Designing a minibinder against acylphosphatase

The target is acylphosphatase from Leuconostoc: MVSYQINVYGRVQGVGFRWFTQQAAERHHISGWVRNKTDGSVEMAIQGEPAAIDRFLTIIAAGPGAYSHVTQLVKTPIAPFEGKNFTIR

The starting binder has 92 residues: SPLISAEIKGDEVTLKLAPNLTEEEKKIAFRILVVIAVIAEKILEKYEGKLSPETVFKIKLLRDSAQDLIYQLSDKSSEEIFKILDEVKKRI

In silico complex, binder last:
């Protein structure tokens, strides 16, 4: 199990990104949360198996489709946290 | 009980669906959420420069929370959903 804070930049708000992230997290058994920040970015905390995290981040970087565009994804290690669900904040 | 409720917690705005909706109630909720998202977008288009950053962010959260539930209620693609939102925006 590894845990990260992720900051996602680009055209990532108003495009269904948080719901897309939640669906991907549930499919890949990632726990944590996702929220929109005031600067237009999306922030998340994620925890899961290293290989599952890698697959999840590949999906997130590709984005939900035509109206989204990820320009940067910043990954920062964080302490483990409790819980098995993935929530939208 | 309402089909859709709003929770405000500090700077967070979250829309929630009532539990155990029938298929007909889901269709009604979907239409309401589309109108909410479109109205929020139109307010941003006309007034963003005249509103405080805090108010703008809350309106953006309302729009995005409505979109989250629209996707949850629908089996439609992201592209189909944005086409519906765009069509409704032209009409209202």
């Amino acid at each position: 199990m590894v845990s990260y804070q992720i900051n996602v930049y680009g055209r990532v708000q108003g495009v269904g990104f948080r719901w897309f992230t939640q669906q991907a997290a549930e499919r890949h058994h990632i726990s944590g949360w996702v929220r929109n920040k005031t600067d237009g970015s999306v922030e998340m905390a994620i925890q899961g198996e290293p290989a599952a995290i890698d697959r999840f981040l590949t999906i997130i970087a590709a984005g939900p489709g035509a109206y989204s565009h990820v320009t940067q994804l910043v990954k920062t290690p964080i302490a483990p946290f409790e819980g098995k669900n993935f929530t939208i904040r | 009980s309402p089909l859709i409720s709003a929770e405000i917690k500090g700077d967070e705005v979250t829309l929630k669906l009532a539990p155990n909706l029938t298929e007909e109630e889901k269709k009604i909720a979907f239409r309401i959420l589309v109108v909410i998202a479109v109205i929020a977008e139109k307010i941003l288009e006309k007034y963003e420069g005249k509103l405080s950053p805090e108010t703008v962010f809350k309106i953006k959260l309302l729009r995005d929370s409505a979109q989250d539930l629209i996707y949850q209620l629908s089996d439609k693609s992201s592209e189909e959903i944005f086409k519906i939102l765009d069509e409704v925006k032209k009409r209202i």

The site on the target includes a loop running through Gly14, Val15 and Gly16, followed by a helix bearing Arg18 and Trp19. Around these lie the target's Asn36, Lys37, Thr38, Tyr67 and Ile88. The binder meets this surface mainly with its second helix, while its third helix contributes Phe82. All structures and binding effects described here are computed, not measured. Each design is made from the best design so far and compared with it.

1. Ser65Trp + Phe82Trp introduces two tryptophans. The binder's Ser65, in helix 2, only grazes target Arg18, while Phe82, in helix 3, rests against target Val15 and Tyr67. Might this variant be expected to bind more poorly? Prediction: Yes, poorer binding is expected, and the starting design stays. No reliable bound arrangement emerges. The large rings may crowd the interface, though neither swap can be singled out.

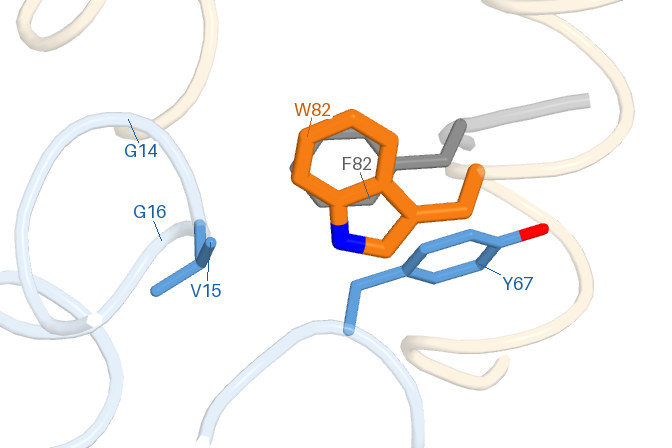
Phe82Trp is shown near target Gly14, Val15, Gly16 and Tyr67, with the old side chain gray, the new one orange and target residues blue. Only one of the repeated predictions is pictured each time, with dashes for its possible hydrogen bonds; the text goes by what most predictions agree on, which may be fewer bonds.

2. Phe57Leu + Tyr71Val replaces two rings in helix 2. Phe57 lies against target Asn36, Lys37 and Thr38, and Tyr71 against target Gly16 and Trp19. Does the pair bring about stronger binding? Prediction: No, modelled binding weakens greatly, and both swaps are dropped. The binder cannot be placed with confidence, perhaps because the smaller, branched side chains cover less surface than the flat rings.

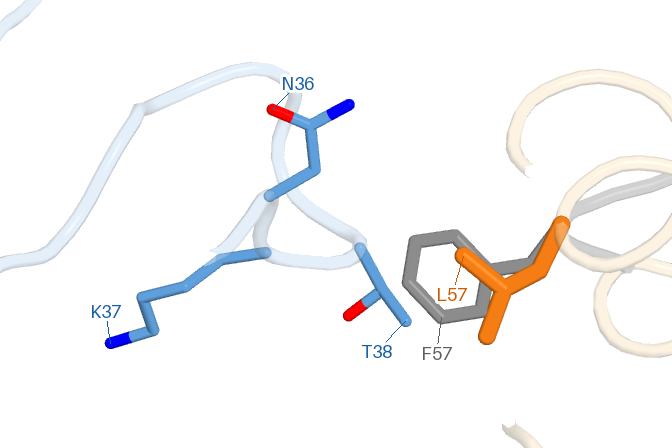
Phe57Leu appears beside target Asn36, Lys37 and Thr38.

3. Tyr71Phe removes just the hydroxyl from the helix 2 ring that meets target Gly16 and Trp19. Is this a gain, a loss or neutral for binding? Prediction: A gain, and this becomes the best design so far. Phe71 keeps both contacts, while binder Asp68 loses its packing against target Arg18 but retains the salt bridge. The ring seems to be the useful part, and a hydroxyl can be costly if it sheds water without finding a partner.

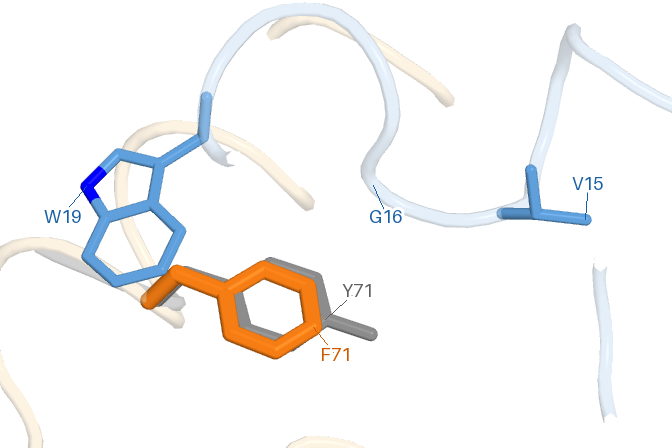
Tyr71Phe is drawn with target Val15, Gly16 and Trp19.

4. Lys27Glu reverses a charge in helix 1, where the lysine has no lasting contact with the target. Would you expect it to destabilise the complex? Prediction: No, stability likely stays about the same, and the swap is not kept. Glu27 also stays clear of the target, which probably explains the indifference.

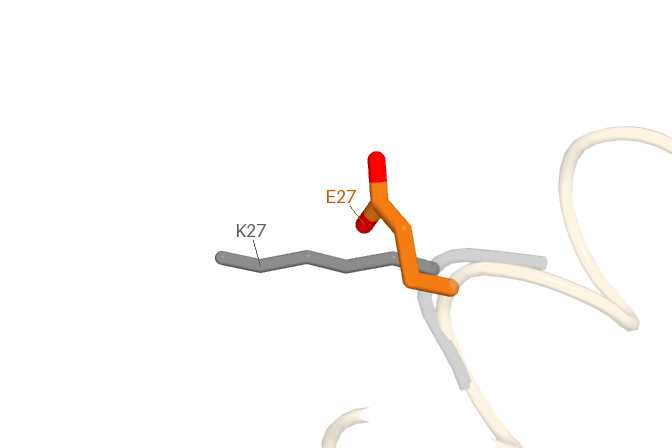
Lys27Glu is shown with no target residue near enough to draw.

5. Lys9Glu + Thr55Glu adds acidic side chains to the binder's strand 1 and helix 2. Neither original residue touches the target consistently. If we make these swaps, do we lose affinity? Prediction: No, we gain predicted affinity, and both are carried forward. Neither glutamate engages the target, but binder Phe71 and Ser78 now lean on target Phe20, and Ser78 hydrogen-bonds to the backbone of target Ala66. The binder may settle a little differently, though the contacts do not reveal why or through which swap.

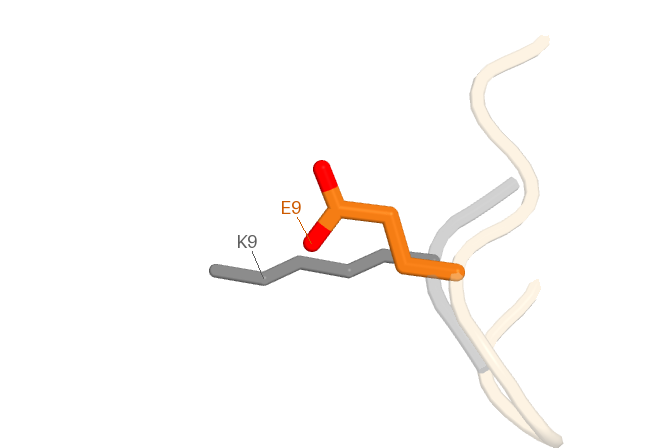
Lys9Glu appears without target residues, as none is close enough.

6. Glu79Val + Phe82Tyr alters helix 3. Glu79 brushes target Ala66 and Tyr67, and Phe82 sits against target Val15 and Tyr67. Might this variant bind more poorly? Prediction: Yes, much poorer binding is expected, so it is set aside. Val79 remains marginal, and Tyr82 keeps the packing while adding hydrogen bonds to the backbone of target Val15 and Gly16. These contacts do not explain the loss. The new bonds may fail to repay the cost of burying a hydroxyl, or valine may suit the helix poorly.

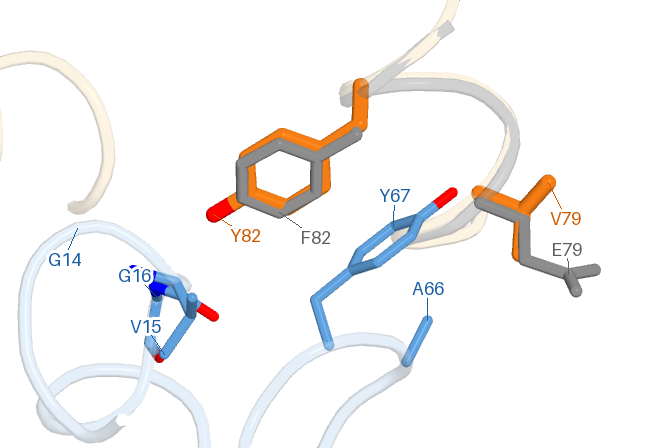
Glu79Val + Phe82Tyr is shown with target Gly14, Val15, Gly16, Ala66 and Tyr67.

7. Glu12Lys + Asp68Phe removes two negative charges. Glu12, in strand 2, lightly touches target Arg35 and Arg89, and Asp68, in helix 2, forms a salt bridge with target Arg18. Does stronger binding result? Prediction: No, computed binding weakens sharply, and the pair is discarded. No dependable complex is found. Phenylalanine cannot form the salt bridge and lysine may repel the nearby arginines, so either could contribute.

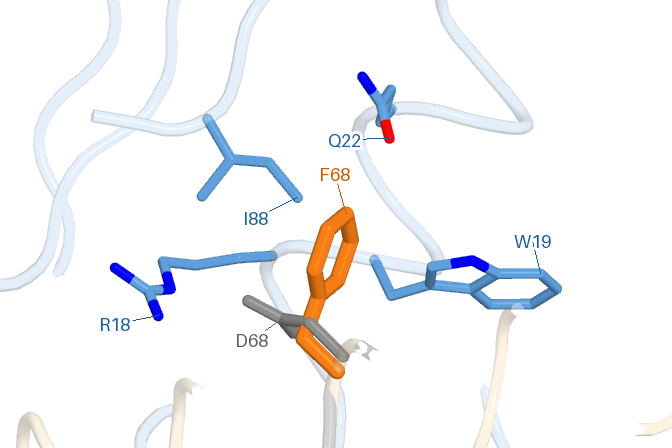
Asp68Phe, laid onto the earlier design's pose, appears with target Arg18, Trp19, Gln22 and Ile88.

8. Glu41Gln + Phe57Tyr neutralises a helix 1 residue with no regular target contact and adds a hydroxyl to the ring lying on target Asn36, Lys37 and Thr38. Would you label it gain, loss or neutral? Prediction: A large loss, and neither swap is kept. Gln41 stays off the target, and Tyr57 touches target Lys37 and Thr38 but no longer Asn36. Binder Arg63 leaves target Gly14, while Phe71 picks up target Gly16. The hydroxyl may displace the ring, although its effect is not isolated.

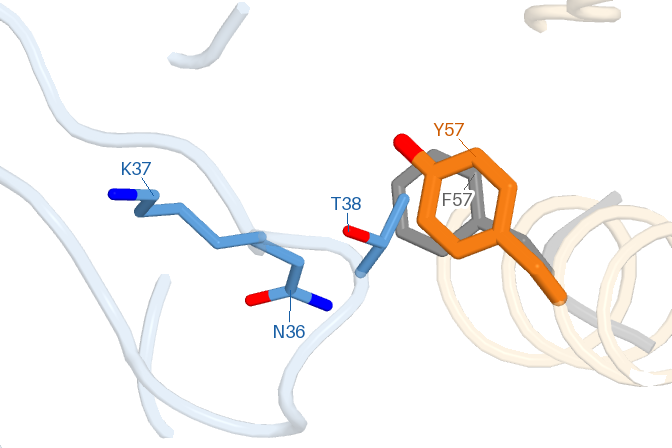
Phe57Tyr is drawn beside target Asn36, Lys37 and Thr38.

9. Asp68Gln + Glu79Asp puts a neutral amide in place of the binder's partner for target Arg18 and shortens the helix 3 residue skimming target Ala66 and Tyr67. Would you expect this to destabilise the complex? Prediction: Yes, it is likely destabilised severely, and the swaps are dropped. The binder's placement becomes uncertain. Loss of the charge pair is a plausible cause, since glutamine can hydrogen-bond but cannot balance arginine's charge.

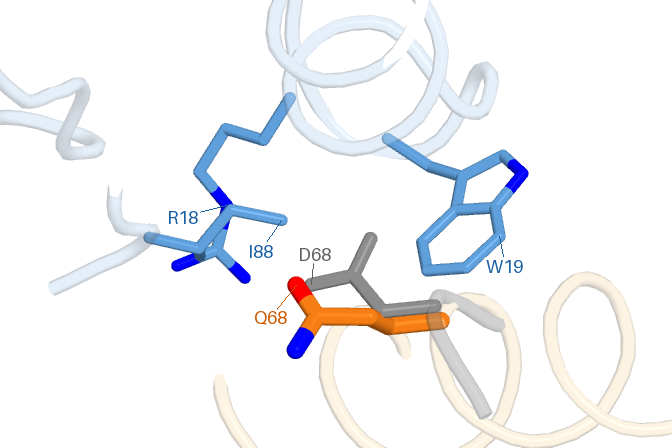
Asp68Gln is shown near target Arg18, Trp19 and Ile88.

10. Phe57Asn + Asp68Phe changes two helix 2 residues: the ring against target Asn36, Lys37 and Thr38, and the acid paired with target Arg18. Do we lose affinity? Prediction: Yes, predicted affinity falls steeply, and the best design so far stands. There is no trustworthy pose to inspect. A ring at position 68 probably replaces neither the salt bridge there nor the packing at position 57.

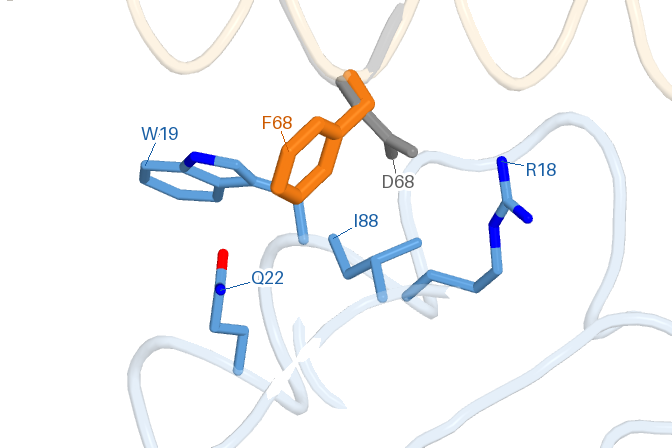
Asp68Phe is overlaid on the earlier design's pose, beside target Arg18, Trp19, Gln22 and Ile88.

11. Asp64Trp + Phe71Met also falls in helix 2. Asp64 hydrogen-bonds to the target's Gly14 backbone and Asn36, and Phe71 rests on target Trp19 and Phe20. Might binding be poorer? Prediction: Yes, far poorer binding is expected, and the pair is rejected. No convincing bound position emerges. Tryptophan may be too bulky for the aspartate's polar niche, and flexible methionine may match the target's rings less well.

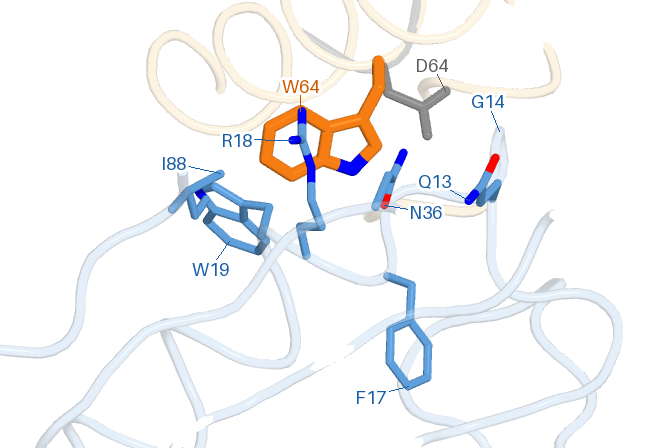
Asp64Trp, placed on the earlier design's pose, is shown among target residues including Gly14, Arg18 and Asn36.

12. Phe71Tyr + Lys76Leu restores the hydroxyl on the ring touching target Trp19 and Phe20, and changes a binder loop residue with no persistent target contact. Does this strengthen binding? Prediction: No, modelled binding weakens, so Phe71 and Lys76 remain. Tyr71 meets target Gly16, Trp19 and Phe20, while Leu76 stays unengaged. Binder Asp68 gains contact with target Trp19, and Ser78 trades its hydrogen bond and its contact with target Phe20 for packing against target Ala66 and Tyr67. Together with design 3, this suggests that the hydroxyl is unhelpful.

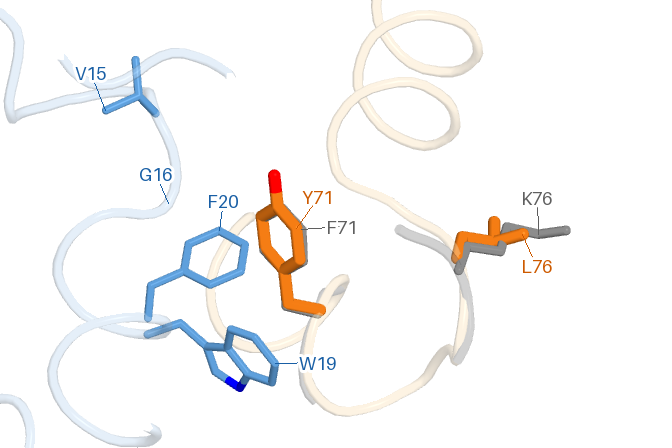
Phe71Tyr + Lys76Leu appears with target Val15, Gly16, Trp19 and Phe20.

13. Glu12Asp + Gln67Ala shortens two side chains. Glu12 grazes target Arg35 and Arg89, while Gln67, in helix 2, lies against target Gly14 and hydrogen-bonds to the backbone there and at Gly16. Is this a gain, a loss or neutral? Prediction: A large loss, and it is not carried forward. Neither new residue holds a target contact. Binder Phe57, Arg63 and Ser78 lose packing with target Asn36, Gly14 and Phe20 respectively, although new packing appears at target Gly16, Trp19 and Ala66. Alanine may be too small to cover the target loop, but Asp12 could also matter.

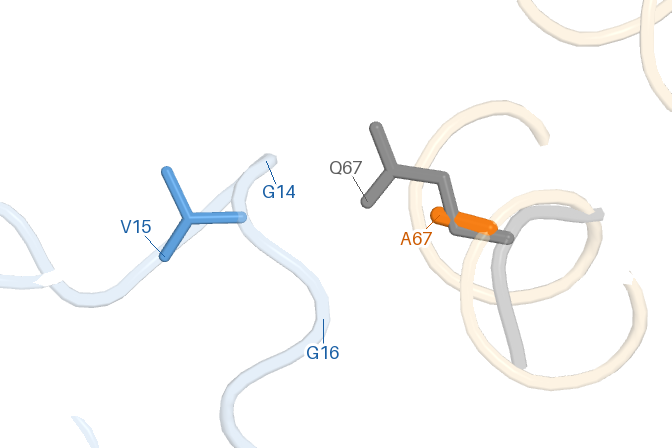
Gln67Ala is drawn with target Gly14, Val15 and Gly16.

14. Phe57Leu + Asp68Glu keeps a hydrophobic residue where the binder meets target Asn36, Lys37 and Thr38, and an acid where it meets target Arg18. Would you expect a less stable complex? Prediction: Yes, it is likely much less stable, and both swaps are dropped. The binder has no well-defined placement. Preserving chemical class seems insufficient: ring shape, the reach of the acid or both may count.

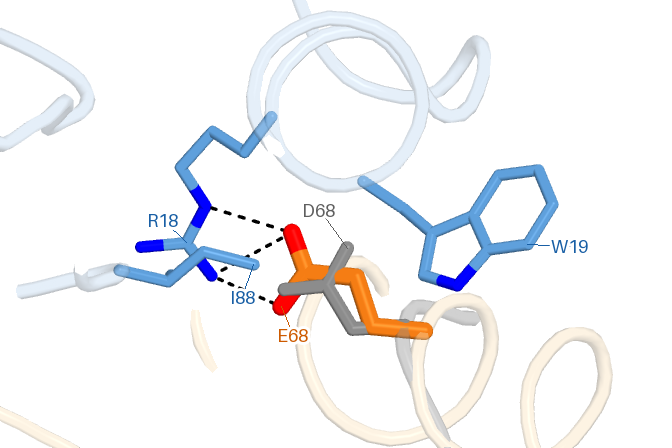
Asp68Glu is shown beside target Arg18, Trp19 and Ile88.

15. Asp11Glu lengthens an acid in a binder loop that has no sustained contact with the target. If we make it, do we lose affinity? Prediction: Yes, computed affinity falls, so Asp11 stays. Glu11 does not engage the target either, yet binder Phe71 and Ser78 leave target Phe20, and Ser78 loses its hydrogen bond to target Ala66. These are the contacts gained in design 5, which suggests an indirect effect on how the binder sits.

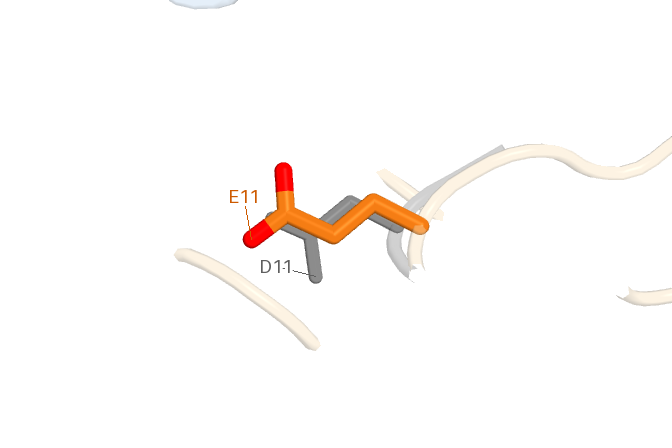
Asp11Glu is shown with no target residue within drawing distance.

16. Gln72Ala trims a helix 2 residue that, in the best design so far, only skims target Trp19. Might this variant bind more poorly? Prediction: No, binding should be similar, and Gln72 is retained. Ala72 makes the same faint contact, so the glutamine's amide probably contributes little.

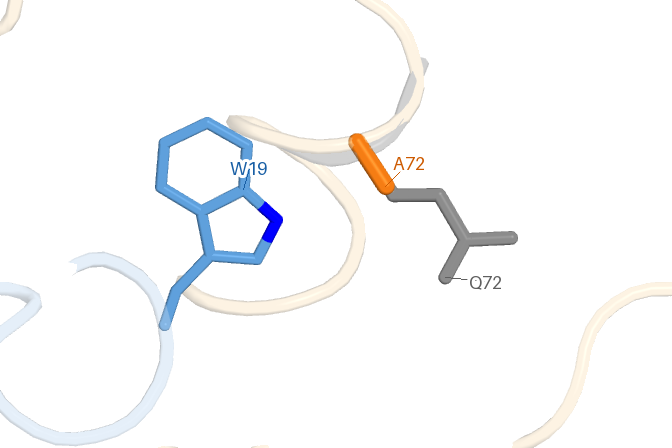
Gln72Ala appears next to target Trp19.

17. Ser5Thr + Gln67Leu changes a strand 1 residue with no stable target contact, and the glutamine that rests on target Gly14 and hydrogen-bonds to the Gly14 and Gly16 backbone. Does it bring about stronger binding? Prediction: Yes, stronger binding is expected, and this becomes the best design so far. Thr5 stays off the target, and Leu67 keeps the packing without the hydrogen bonds. Binder Asp68 now packs against target Arg18, and Phe71 against target Gly16. Read beside design 13, this suggests that bulk at position 67 matters more than hydrogen bonding, though neither design isolates it.

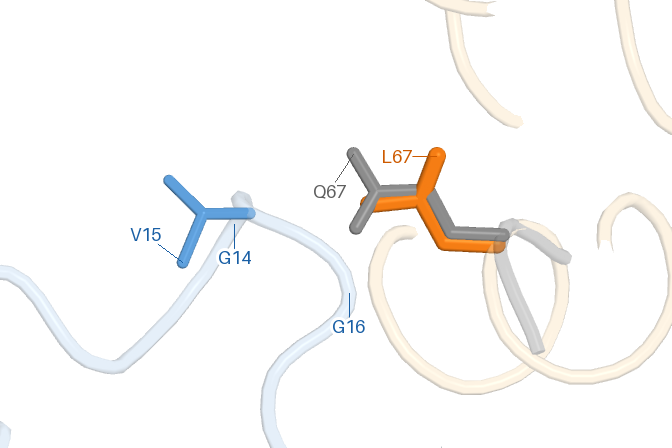
Gln67Leu is shown with target Gly14, Val15 and Gly16.

18. Ala37Gln puts a longer, polar side chain in helix 1, where the alanine has no lasting target contact. Would you call it gain, loss or neutral? Prediction: Neutral, and the swap is not adopted. Gln37 does not engage the target. Binder Leu67 adds contacts with target Val15 and Gly16, but these bring no clear predicted benefit.

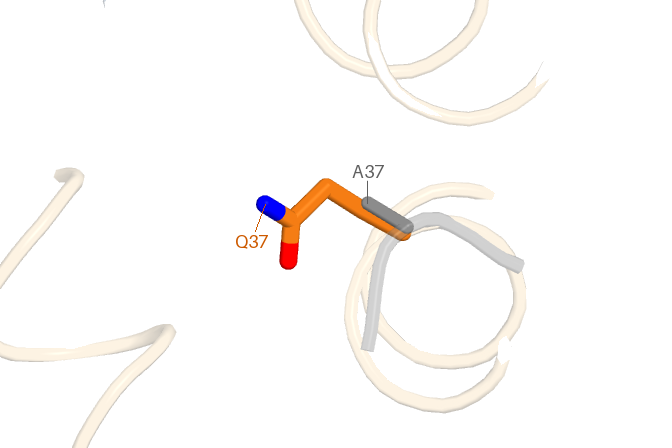
Ala37Gln appears with no target residue close enough to include.

The best design overall is design 17: SPLITAEIEGDEVTLKLAPNLTEEEKKIAFRILVVIAVIAEKILEKYEGKLSPEEVFKIKLLRDSALDLIFQLSDKSSEEIFKILDEVKKRI

It carries Ser5Thr + Lys9Glu + Thr55Glu + Gln67Leu + Tyr71Phe. It is predicted to bind far better than the starting design, and its interface is modelled with confidence.

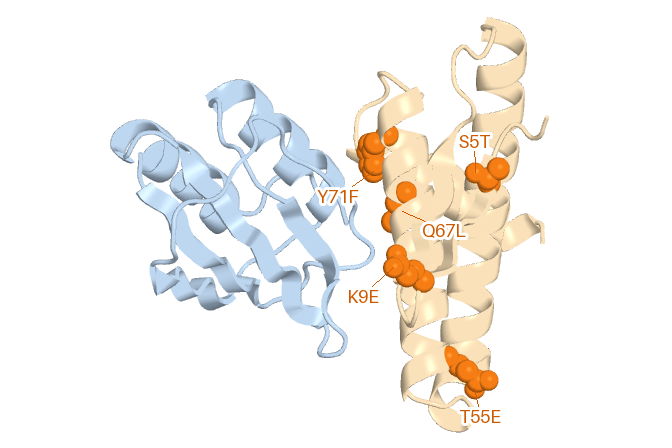
The whole final complex is shown with the target pale blue, the binder pale orange and the side chains that differ from the start as orange spheres.

What does this target want from a binder? The predictions favor a second helix that combines short acids with hydrophobic packing. Binder Asp64 hydrogen-bonds to target Gly14 and Asn36, and Asp68 pairs with target Arg18. Phe57 covers target Asn36, Lys37 and Thr38, Leu67 covers target Gly14, and Phe71 meets target Gly16, Trp19 and Phe20. From helix 3, Phe82 rests on target Val15 and Tyr67, while the small, polar Ser78 touches target Phe20 and bonds to the backbone of target Ala66. Binder Glu12 adds a salt bridge to target Arg35, and Leu61 and Arg63 supply further packing.

The predictions also favor plain phenylalanine at binder positions 57, 71 and 82, though only position 71 has a single swap to support this. They disfavor designs that replace Asp64 or Asp68 or cut position 67 down to alanine, all judged from paired swaps. Binder positions 27, 37 and 72 tolerate the swaps tried, but Asp11Glu warns against assuming that a residue outside the interface is free to change. Nor should hydrogen bonds be pursued for their own sake, since predicted binding here can fall as they are added and rise as they are removed.